# Substitutions in an antibody Fv against a flavin reductase-like protein

## The starting design

The starting design is an antibody Fv set against a flavin reductase-like domain-containing protein from Alphaproteobacteria. All structures and effects described here come from computational predictions of the binding interface, not from measurement.

Target sequence: MGTFATGVCVVCARNAYGEAIGMTVNSFSSVSLDPPLVLVCLGEESPRAQAIINAGKFSISMLGETQLGISNHFALPGQGLAGEGMLKDGQSTTPIVPNAASVVECEVETQYPGGDHVILIGRVTHLETNVDVGPLIYYRGAYRKLNGEV

Starting design: VH: EVQLQQSGPGLVKPSQTLSLTCAISGDSASIYGETLNWIRQSPSRGLEWLGRTDGAEEPYNDYAVSVKSRITINPDTSKNQFSLQLNSVTPEDTAVYYCARSTVDPFSRSGTLGLDVWGQGTMVTVSS VL: QAVVTQPASVSGSPGQSITISCTGTSSDVGRLDYVSWYQQHPGKAPKLIIYEDSKRPSGISYRFSGSKSGNTASLTISGLQAEDEANYYCSSDSREISFGGGTKVTVL

Folding the sequences together gives this model.
Amino acid sequence: MGTFATGVCVVCARNAYGEAIGMTVNSFSSVSLDPPLVLVCLGEESPRAQAIINAGKFSISMLGETQLGISNHFALPGQGLAGEGMLKDGQSTTPIVPNAASVVECEVETQYPGGDHVILIGRVTHLETNVDVGPLIYYRGAYRKLNGEV
Amino acid sequence: EVQLQQSGPGLVKPSQTLSLTCAISGDSASIYGETLNWIRQSPSRGLEWLGRTDGAEEPYNDYAVSVKSRITINPDTSKNQFSLQLNSVTPEDTAVYYCARSTVDPFSRSGTLGLDVWGQGTMVTVSS
Amino acid sequence: QAVVTQPASVSGSPGQSITISCTGTSSDVGRLDYVSWYQQHPGKAPKLIIYEDSKRPSGISYRFSGSKSGNTASLTISGLQAEDEANYYCSSDSREISFGGGTKVTVL
Repeated sequence: MGTFATGVCVVCARNAYGEAIGMTVNSFSSVSLDPPLVLVCLGEESPRAQAIINAGKFSISMLGETQLGISNHFALPGQGLAGEGMLKDGQSTTPIVPNAASVVECEVETQYPGGDHVILIGRVTHLETNVDVGPLIYYRGAYRKLNGEV
Repeated sequence: EVQLQQSGPGLVKPSQTLSLTCAISGDSASIYGETLNWIRQSPSRGLEWLGRTDGAEEPYNDYAVSVKSRITINPDTSKNQFSLQLNSVTPEDTAVYYCARSTVDPFSRSGTLGLDVWGQGTMVTVSS
Repeated sequence: QAVVTQPASVSGSPGQSITISCTGTSSDVGRLDYVSWYQQHPGKAPKLIIYEDSKRPSGISYRFSGSKSGNTASLTISGLQAEDEANYYCSSDSREISFGGGTKVTVL
């Protein structure tokens, strides 16, 4: 389904050892305004998905158009550990991607099964946007950036 | 179709720096958004992955632990090239060096399609 | 330094099927991640034949199949042909890529 253009996000949390981890996804959606809820879908086969849920809080960083390297890093298999300087503490001390187009910090509200994925609902506790940063887009198997207004 | 073409000297003296370049050509010939790797193959140890860069303006590089103190990989998006520099070489660095691409699919289960395009290889001998 | 083990050689007659194993270590750190397989003829660069444990790139014969169970991956070549005589490498594709030592396939 590469014909549906999406943004690119990194879901971040601290694992049970206190290490900052991230997981690249494009399954972000808003859910509710009051209470403020969002969702992401995480693959069940990923050990990172369970670590994020068990952390009890997480962040979603909507990547900027120059941040495809961060996307690639957290897309690779393994435990999703951050490289030097890739993540910093957000306002709730949850790791976030610096200089992303926007960031939400969440507490885990609940989860639902979604086949081979888990639908993770987060209650938003902090929000930050960077109006000068255009979003990273994924479309037809490639990273893209916005071209302009129609 | 994408092609990788390598260049660089085949003989390097001990303690010097090995430098190789890999150029990308073909359809959409750009390193932007590609994951680009260096691999070597020695007679005694088979294939050995050395490192990876992503070709972005601010690249994220991963290097094999065995060489991380001596290796640098630099993308040059303006030339659609990326380079390998390996410092302080010894005869144990004698090998055929390959560049290779993995096209990232960040939403597949593995995040990549493996090393799907390889350069032709460059034999590098480290000898006095 | 190799985390991944392959047999040194495997042989078979034309038309037969052969299987090459690829095994990670038993420790949590050395377990296989996603597995790729590469074919290399003498003097040539390696060629990707399997990725993500079992997927074939475009242009690769369906005679090549991959599987993974637990900490062991397998490459099966059915209908063995003379041109299949080559070295075969598996890799564990994690943040670092770890290659096996290679398996020489001989067609008798």

Binder residues are marked HC (heavy chain) or LC (light chain), and unmarked residues belong to the target. Numbering runs sequentially along each chain.

The Fv sits across the target helix around N72. HC Y32 and HC A56 rest on L68, HC D54 hydrogen-bonds to the G69 backbone, and HC Y60 covers G69, I70 and M86. From CDR-H3, HC V104 meets N72, HC P106 lies against Y138 and Y143, and HC F107 reaches V8, V25, N26 and Y138. LC D33 and LC Y34 touch P77, while LC R95 hydrogen-bonds to H73.

## HC Y60I

Owing to HC Y60I, the complex is predicted to strengthen, and the substitution is retained. Isoleucine covers G69, I70 and M86 as tyrosine did. Its smaller size may let CDR-H2 settle, since HC D54 gains a hydrogen bond to N72, and HC E57 touches T66 and forms a salt bridge with K145.

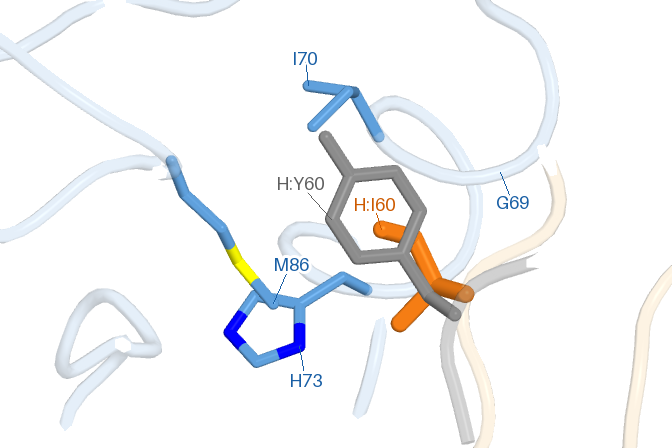
HC Y60I beside G69, I70, H73 and M86, with the old side chain gray, the new one orange and target residues blue. Only one of the repeated predictions is pictured each time, with dashes for its possible hydrogen bonds; the discussion ignores those that don't recur across predictions.

## LC Y34R

In this model, LC Y34R leaves the binder no better or worse at binding, and it is not kept. Arginine in CDR-L1 rests on P77 as tyrosine did, probably through its aliphatic stem.

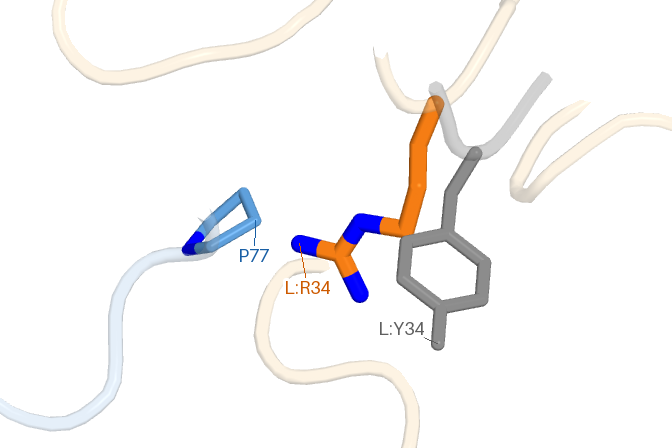
LC Y34R beside P77.

## HC T112V

Against the best design so far, HC T112V is predicted to bind worse and is dropped. The CDR-H3 threonine only grazes L76, and valine finds no stable partner. Contacts of HC Y32 with K145 and LC R95 with H73 also disappear, suggesting an indirect effect of removing the hydroxyl.

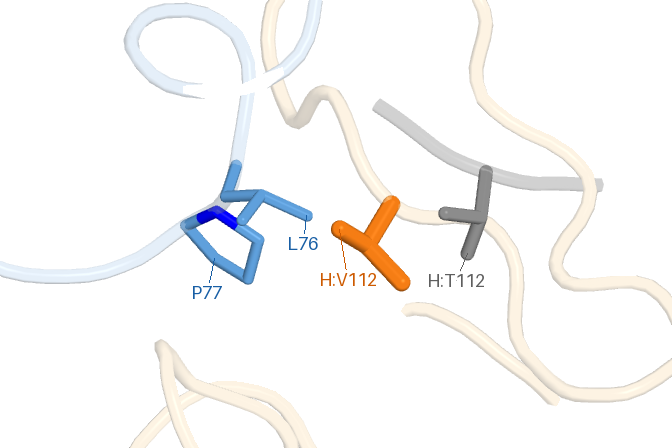
HC T112V near L76 and P77.

## HC P106G

With HC P106G, the predicted complex weakens greatly, and proline stays. Its ring lies against Y138 and Y143, whereas the glycine design cannot be placed reliably. Proline probably both supplies nonpolar surface and stiffens CDR-H3.

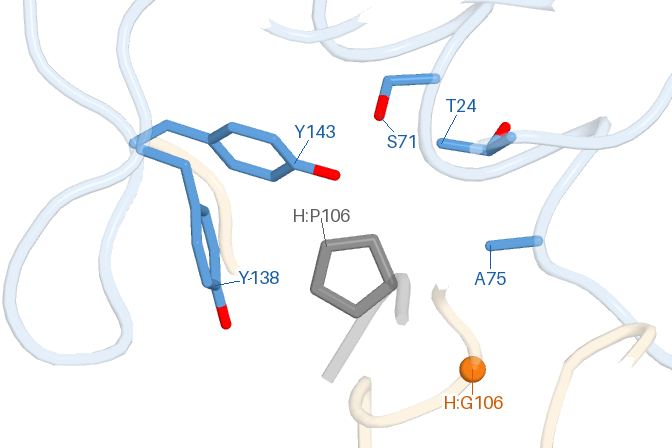
HC P106G among T24, S71, A75, Y138 and Y143.

## HC I60D/D105E

HC I60D/D105E appears to leave modelled binding much the same, and neither substitution is kept. HC D60 gives up I70 and M86 but hydrogen-bonds to H73, so a polar contact may offset lost packing. HC E105 only brushes Y138, like the aspartate before it.

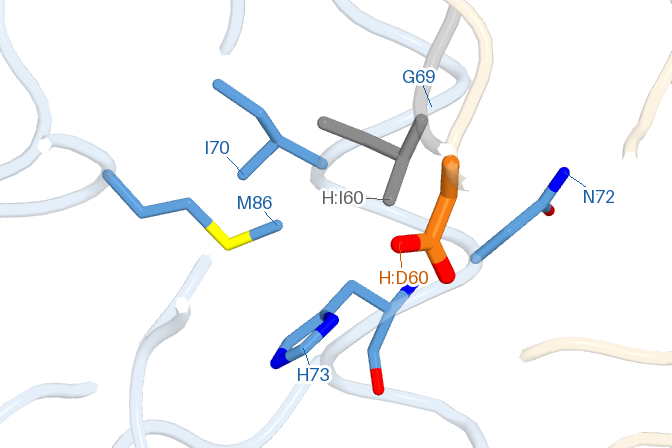
HC I60D beside G69, I70, N72, H73 and M86.

## HC R109E

HC R109E is predicted to outperform the best design so far and replaces it. In CDR-H3, arginine skims E45, and glutamate instead skims A75 and P77. These faint contacts explain little, although a negative charge may better suit the neighborhood of R48.

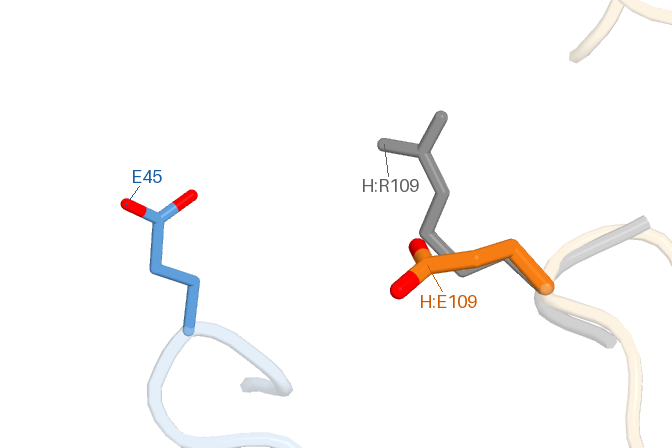
HC R109E near E45.

## HC Y32F

Owing to HC Y32F, the computed complex weakens sharply, and the substitution is discarded. Phenylalanine in CDR-H1 keeps L68 and Y143 but loses K145. Hydrogen bonds from HC D54 to N72 and HC E58 to T66 also vanish, so the cost may lie in disturbing neighboring CDR-H2.

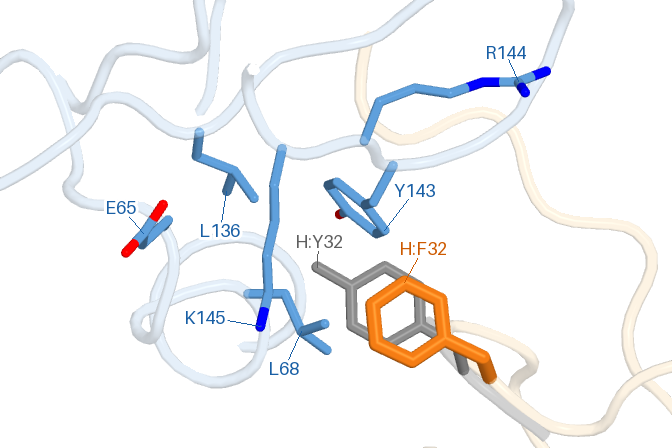
HC Y32F among E65, L68, Y143 and K145.

## HC D54N/G114L

In this model, HC D54N/G114L makes a better binder, and both substitutions are carried forward. Asparagine, which can donate hydrogen bonds, bonds to the G69 backbone in place of the aspartate's bond to N72. Leucine reaches P77 from a CDR-H3 position where glycine had no lasting contact.

The binder also shifts. The HC G33 backbone bonds to N72, HC R52 meets L76 and HC T112 meets P77, while LC D33 leaves P77 and LC R95 releases H73. Neither substitution can be credited alone.

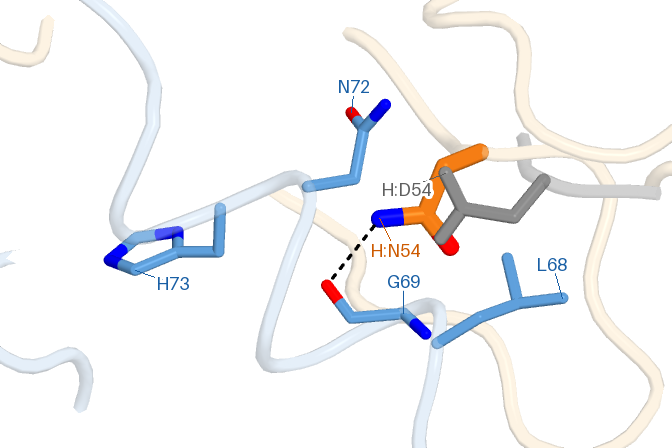
HC D54N beside L68, G69, N72 and H73.

## HC V104Q/E109H

Relative to the best design so far, HC V104Q/E109H is predicted to bind worse and is set aside. Glutamine trades valine's packing on N72 for a bond to its backbone. HC E109 by now hydrogen-bonds to S46 and forms a salt bridge with R48, which histidine exchanges for contacts with M23, A75 and the T24 backbone. HC L114 also leaves P77. The lost charge pair is a plausible cause, though it is not isolated.

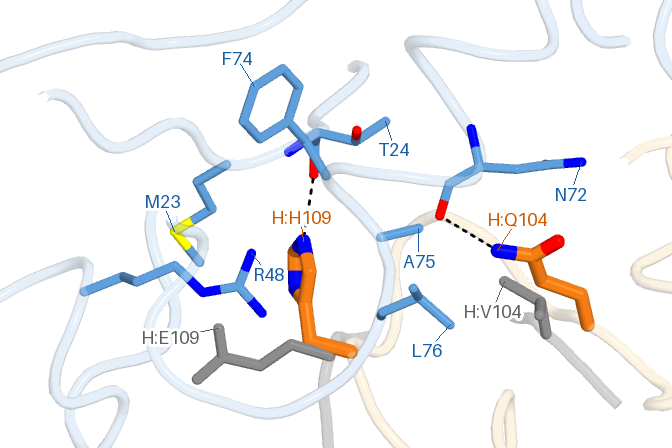
HC V104Q/E109H among M23, T24, R48, N72 and A75.

## LC Y34R in the current background

With LC Y34R, the complex is again predicted to hold as before, and tyrosine stays. Arginine preserves the P77 contact, and a new bond from LC R95 to the A82 backbone brings no evident benefit.

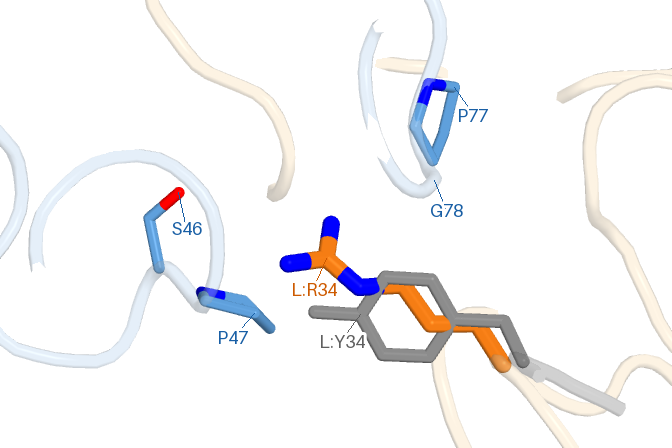
LC Y34R near S46, P47, P77 and G78.

## HC T35Y

HC T35Y appears to leave computed binding unchanged and is not adopted. The CDR-H1 threonine hydrogen-bonds to N72, whereas tyrosine spreads over N72, H73 and L76. That broader contact may compensate for the lost bond and for HC R52 leaving L76.

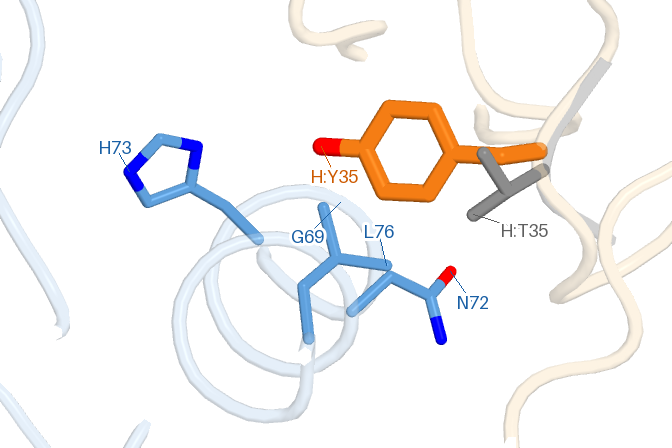
HC T35Y beside G69, N72, H73 and L76.

## HC T35V

HC T35V falls below the best design so far in predicted binding and is dropped. Valine touches N72 but offers neither threonine's hydrogen bond nor tyrosine's reach, which probably explains the difference. HC N54 and HC V104 also stop packing against N72.

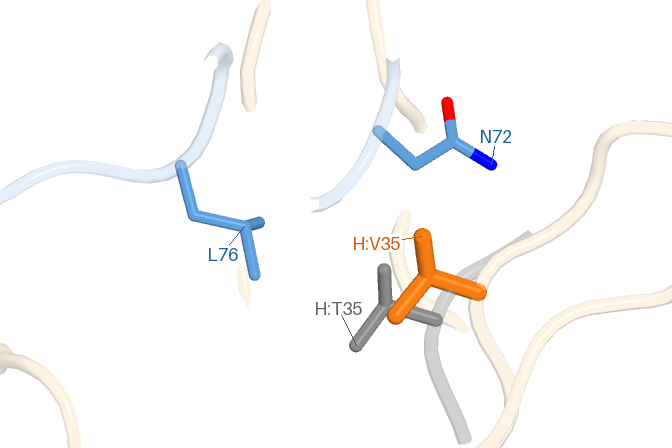
HC T35V beside N72 and L76.

## LC D33Y

After LC D33Y, the modelled complex is about as strong as before, and aspartate stays. Aspartate only grazes G78 and Q79, while tyrosine lies against Q79 and hydrogen-bonds to it. This contact may be too peripheral to matter.

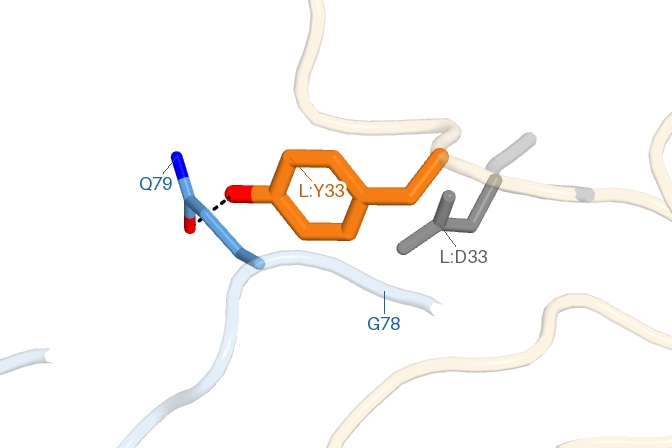
LC D33Y beside G78 and Q79.

## HC G33S

In this model, HC G33S leaves the binder much worse at binding, and glycine stays. The backbone bond to N72 disappears, serine finds no consistent partner, and HC N54 no longer packs against N72. CDR-H1 may need glycine's small size or conformational freedom here.

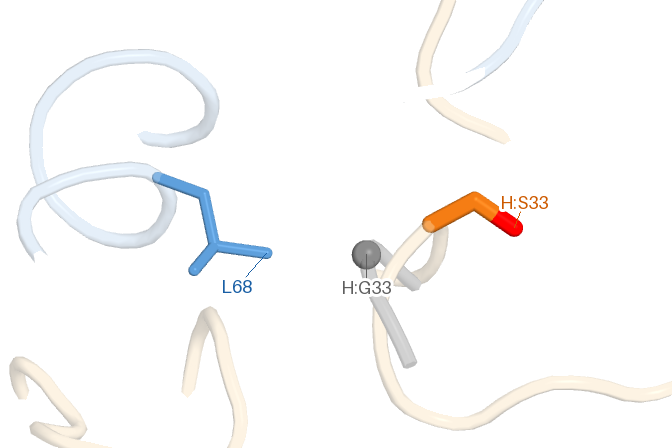
HC G33S near L68.

## HC E58S/I60Q

Compared with the best design so far, HC E58S/I60Q is predicted to bind far worse and is discarded. Serine loses glutamate's hydrogen bond to T66. Glutamine keeps M86 but leaves G69, I70 and H73 for G83 and the E84 backbone. The binder shifts, breaking the contacts of HC N54 with the G69 backbone and HC A56 with L68. This displacement of CDR-H2 probably drives the loss, but cannot be assigned to one substitution.

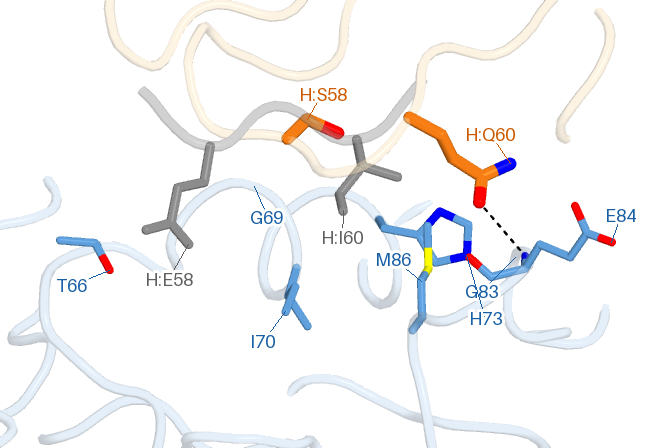
HC E58S/I60Q among T66, G69, I70, H73, G83, E84 and M86.

## LC Y34F

With LC Y34F, the complex is expected to stay much as it was, and the substitution is not kept. Phenylalanine rests on P77 as tyrosine does, so the hydroxyl seems dispensable.

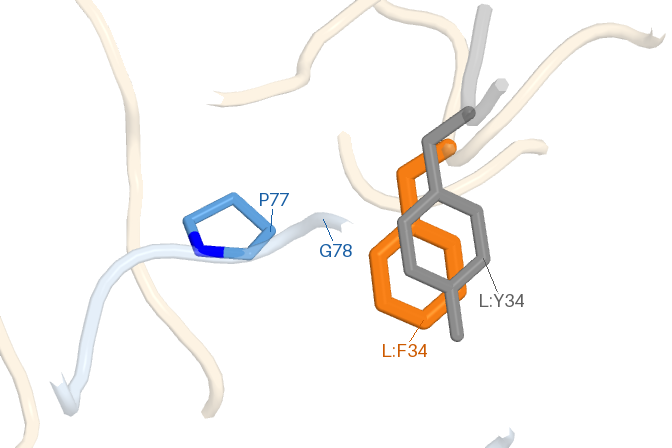
LC Y34F beside P77 and G78.

## HC Y32I/E58L

HC Y32I/E58L appears to improve modelled binding, and both substitutions are retained. Isoleucine only brushes L68, where tyrosine packed, and leucine gives up the T66 hydrogen bond for glancing contacts with T66 and G69. Elsewhere, HC E109 gains P77 and LC R31 gains Y17. The thinner local contacts do not explain the result, but they suggest that neither the tyrosine nor the T66 bond is essential.

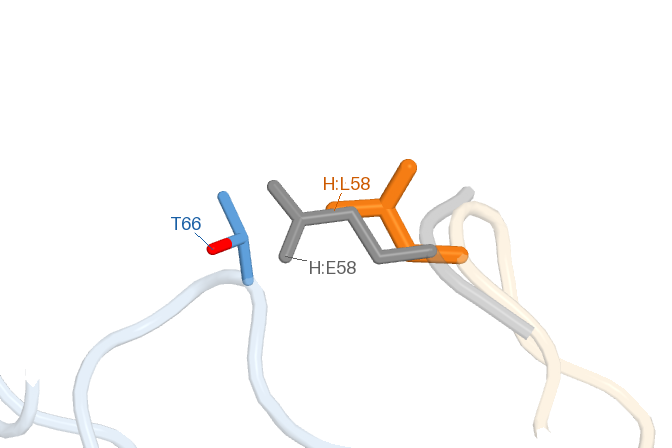
HC E58L beside T66.

## The final design

The best design overall carries HC Y32I/D54N/E58L/Y60I/R109E/G114L and an unchanged light chain. It is predicted to bind far better than the starting design, with a confidently modelled interface.

Final design: VH: EVQLQQSGPGLVKPSQTLSLTCAISGDSASIIGETLNWIRQSPSRGLEWLGRTNGAELPINDYAVSVKSRITINPDTSKNQFSLQLNSVTPEDTAVYYCARSTVDPFSESGTLLLDVWGQGTMVTVSS VL: QAVVTQPASVSGSPGQSITISCTGTSSDVGRLDYVSWYQQHPGKAPKLIIYEDSKRPSGISYRFSGSKSGNTASLTISGLQAEDEANYYCSSDSREISFGGGTKVTVL

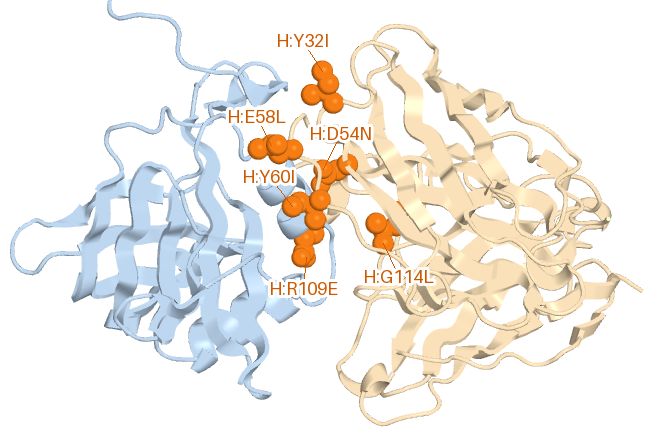
The final complex, with the target pale blue, the binder pale orange and side chains that differ from the start as orange spheres.

## What the target wants from a binder

The predictions favor a close fit along the helix from L68 to H73. N72 is central, receiving hydrogen bonds from the HC G33 backbone, HC T35 and HC N54, and packing against HC V104. HC 33 favors glycine, while HC 35 accepts a hydrogen-bonding threonine or a broadly packing tyrosine. At HC 60, isoleucine suits G69, I70 and M86 better than tyrosine does.

In CDR-H3, the predictions favor a rigid proline at HC 106 against Y138 and Y143, and an acidic HC 109 near R48. The aromatic HC F107 also contacts the target widely, though it is never varied. P77 gathers HC T112, HC L114 and LC Y34, the last of which tolerates phenylalanine or arginine.

The predictions most strongly disfavor HC P106G, HC G33S, HC Y32F and the pair HC E58S/I60Q. They also count against valine at HC 35 or HC 112 and against HC V104Q/E109H, while the CDR-L1 substitutions tried offer no clear gain.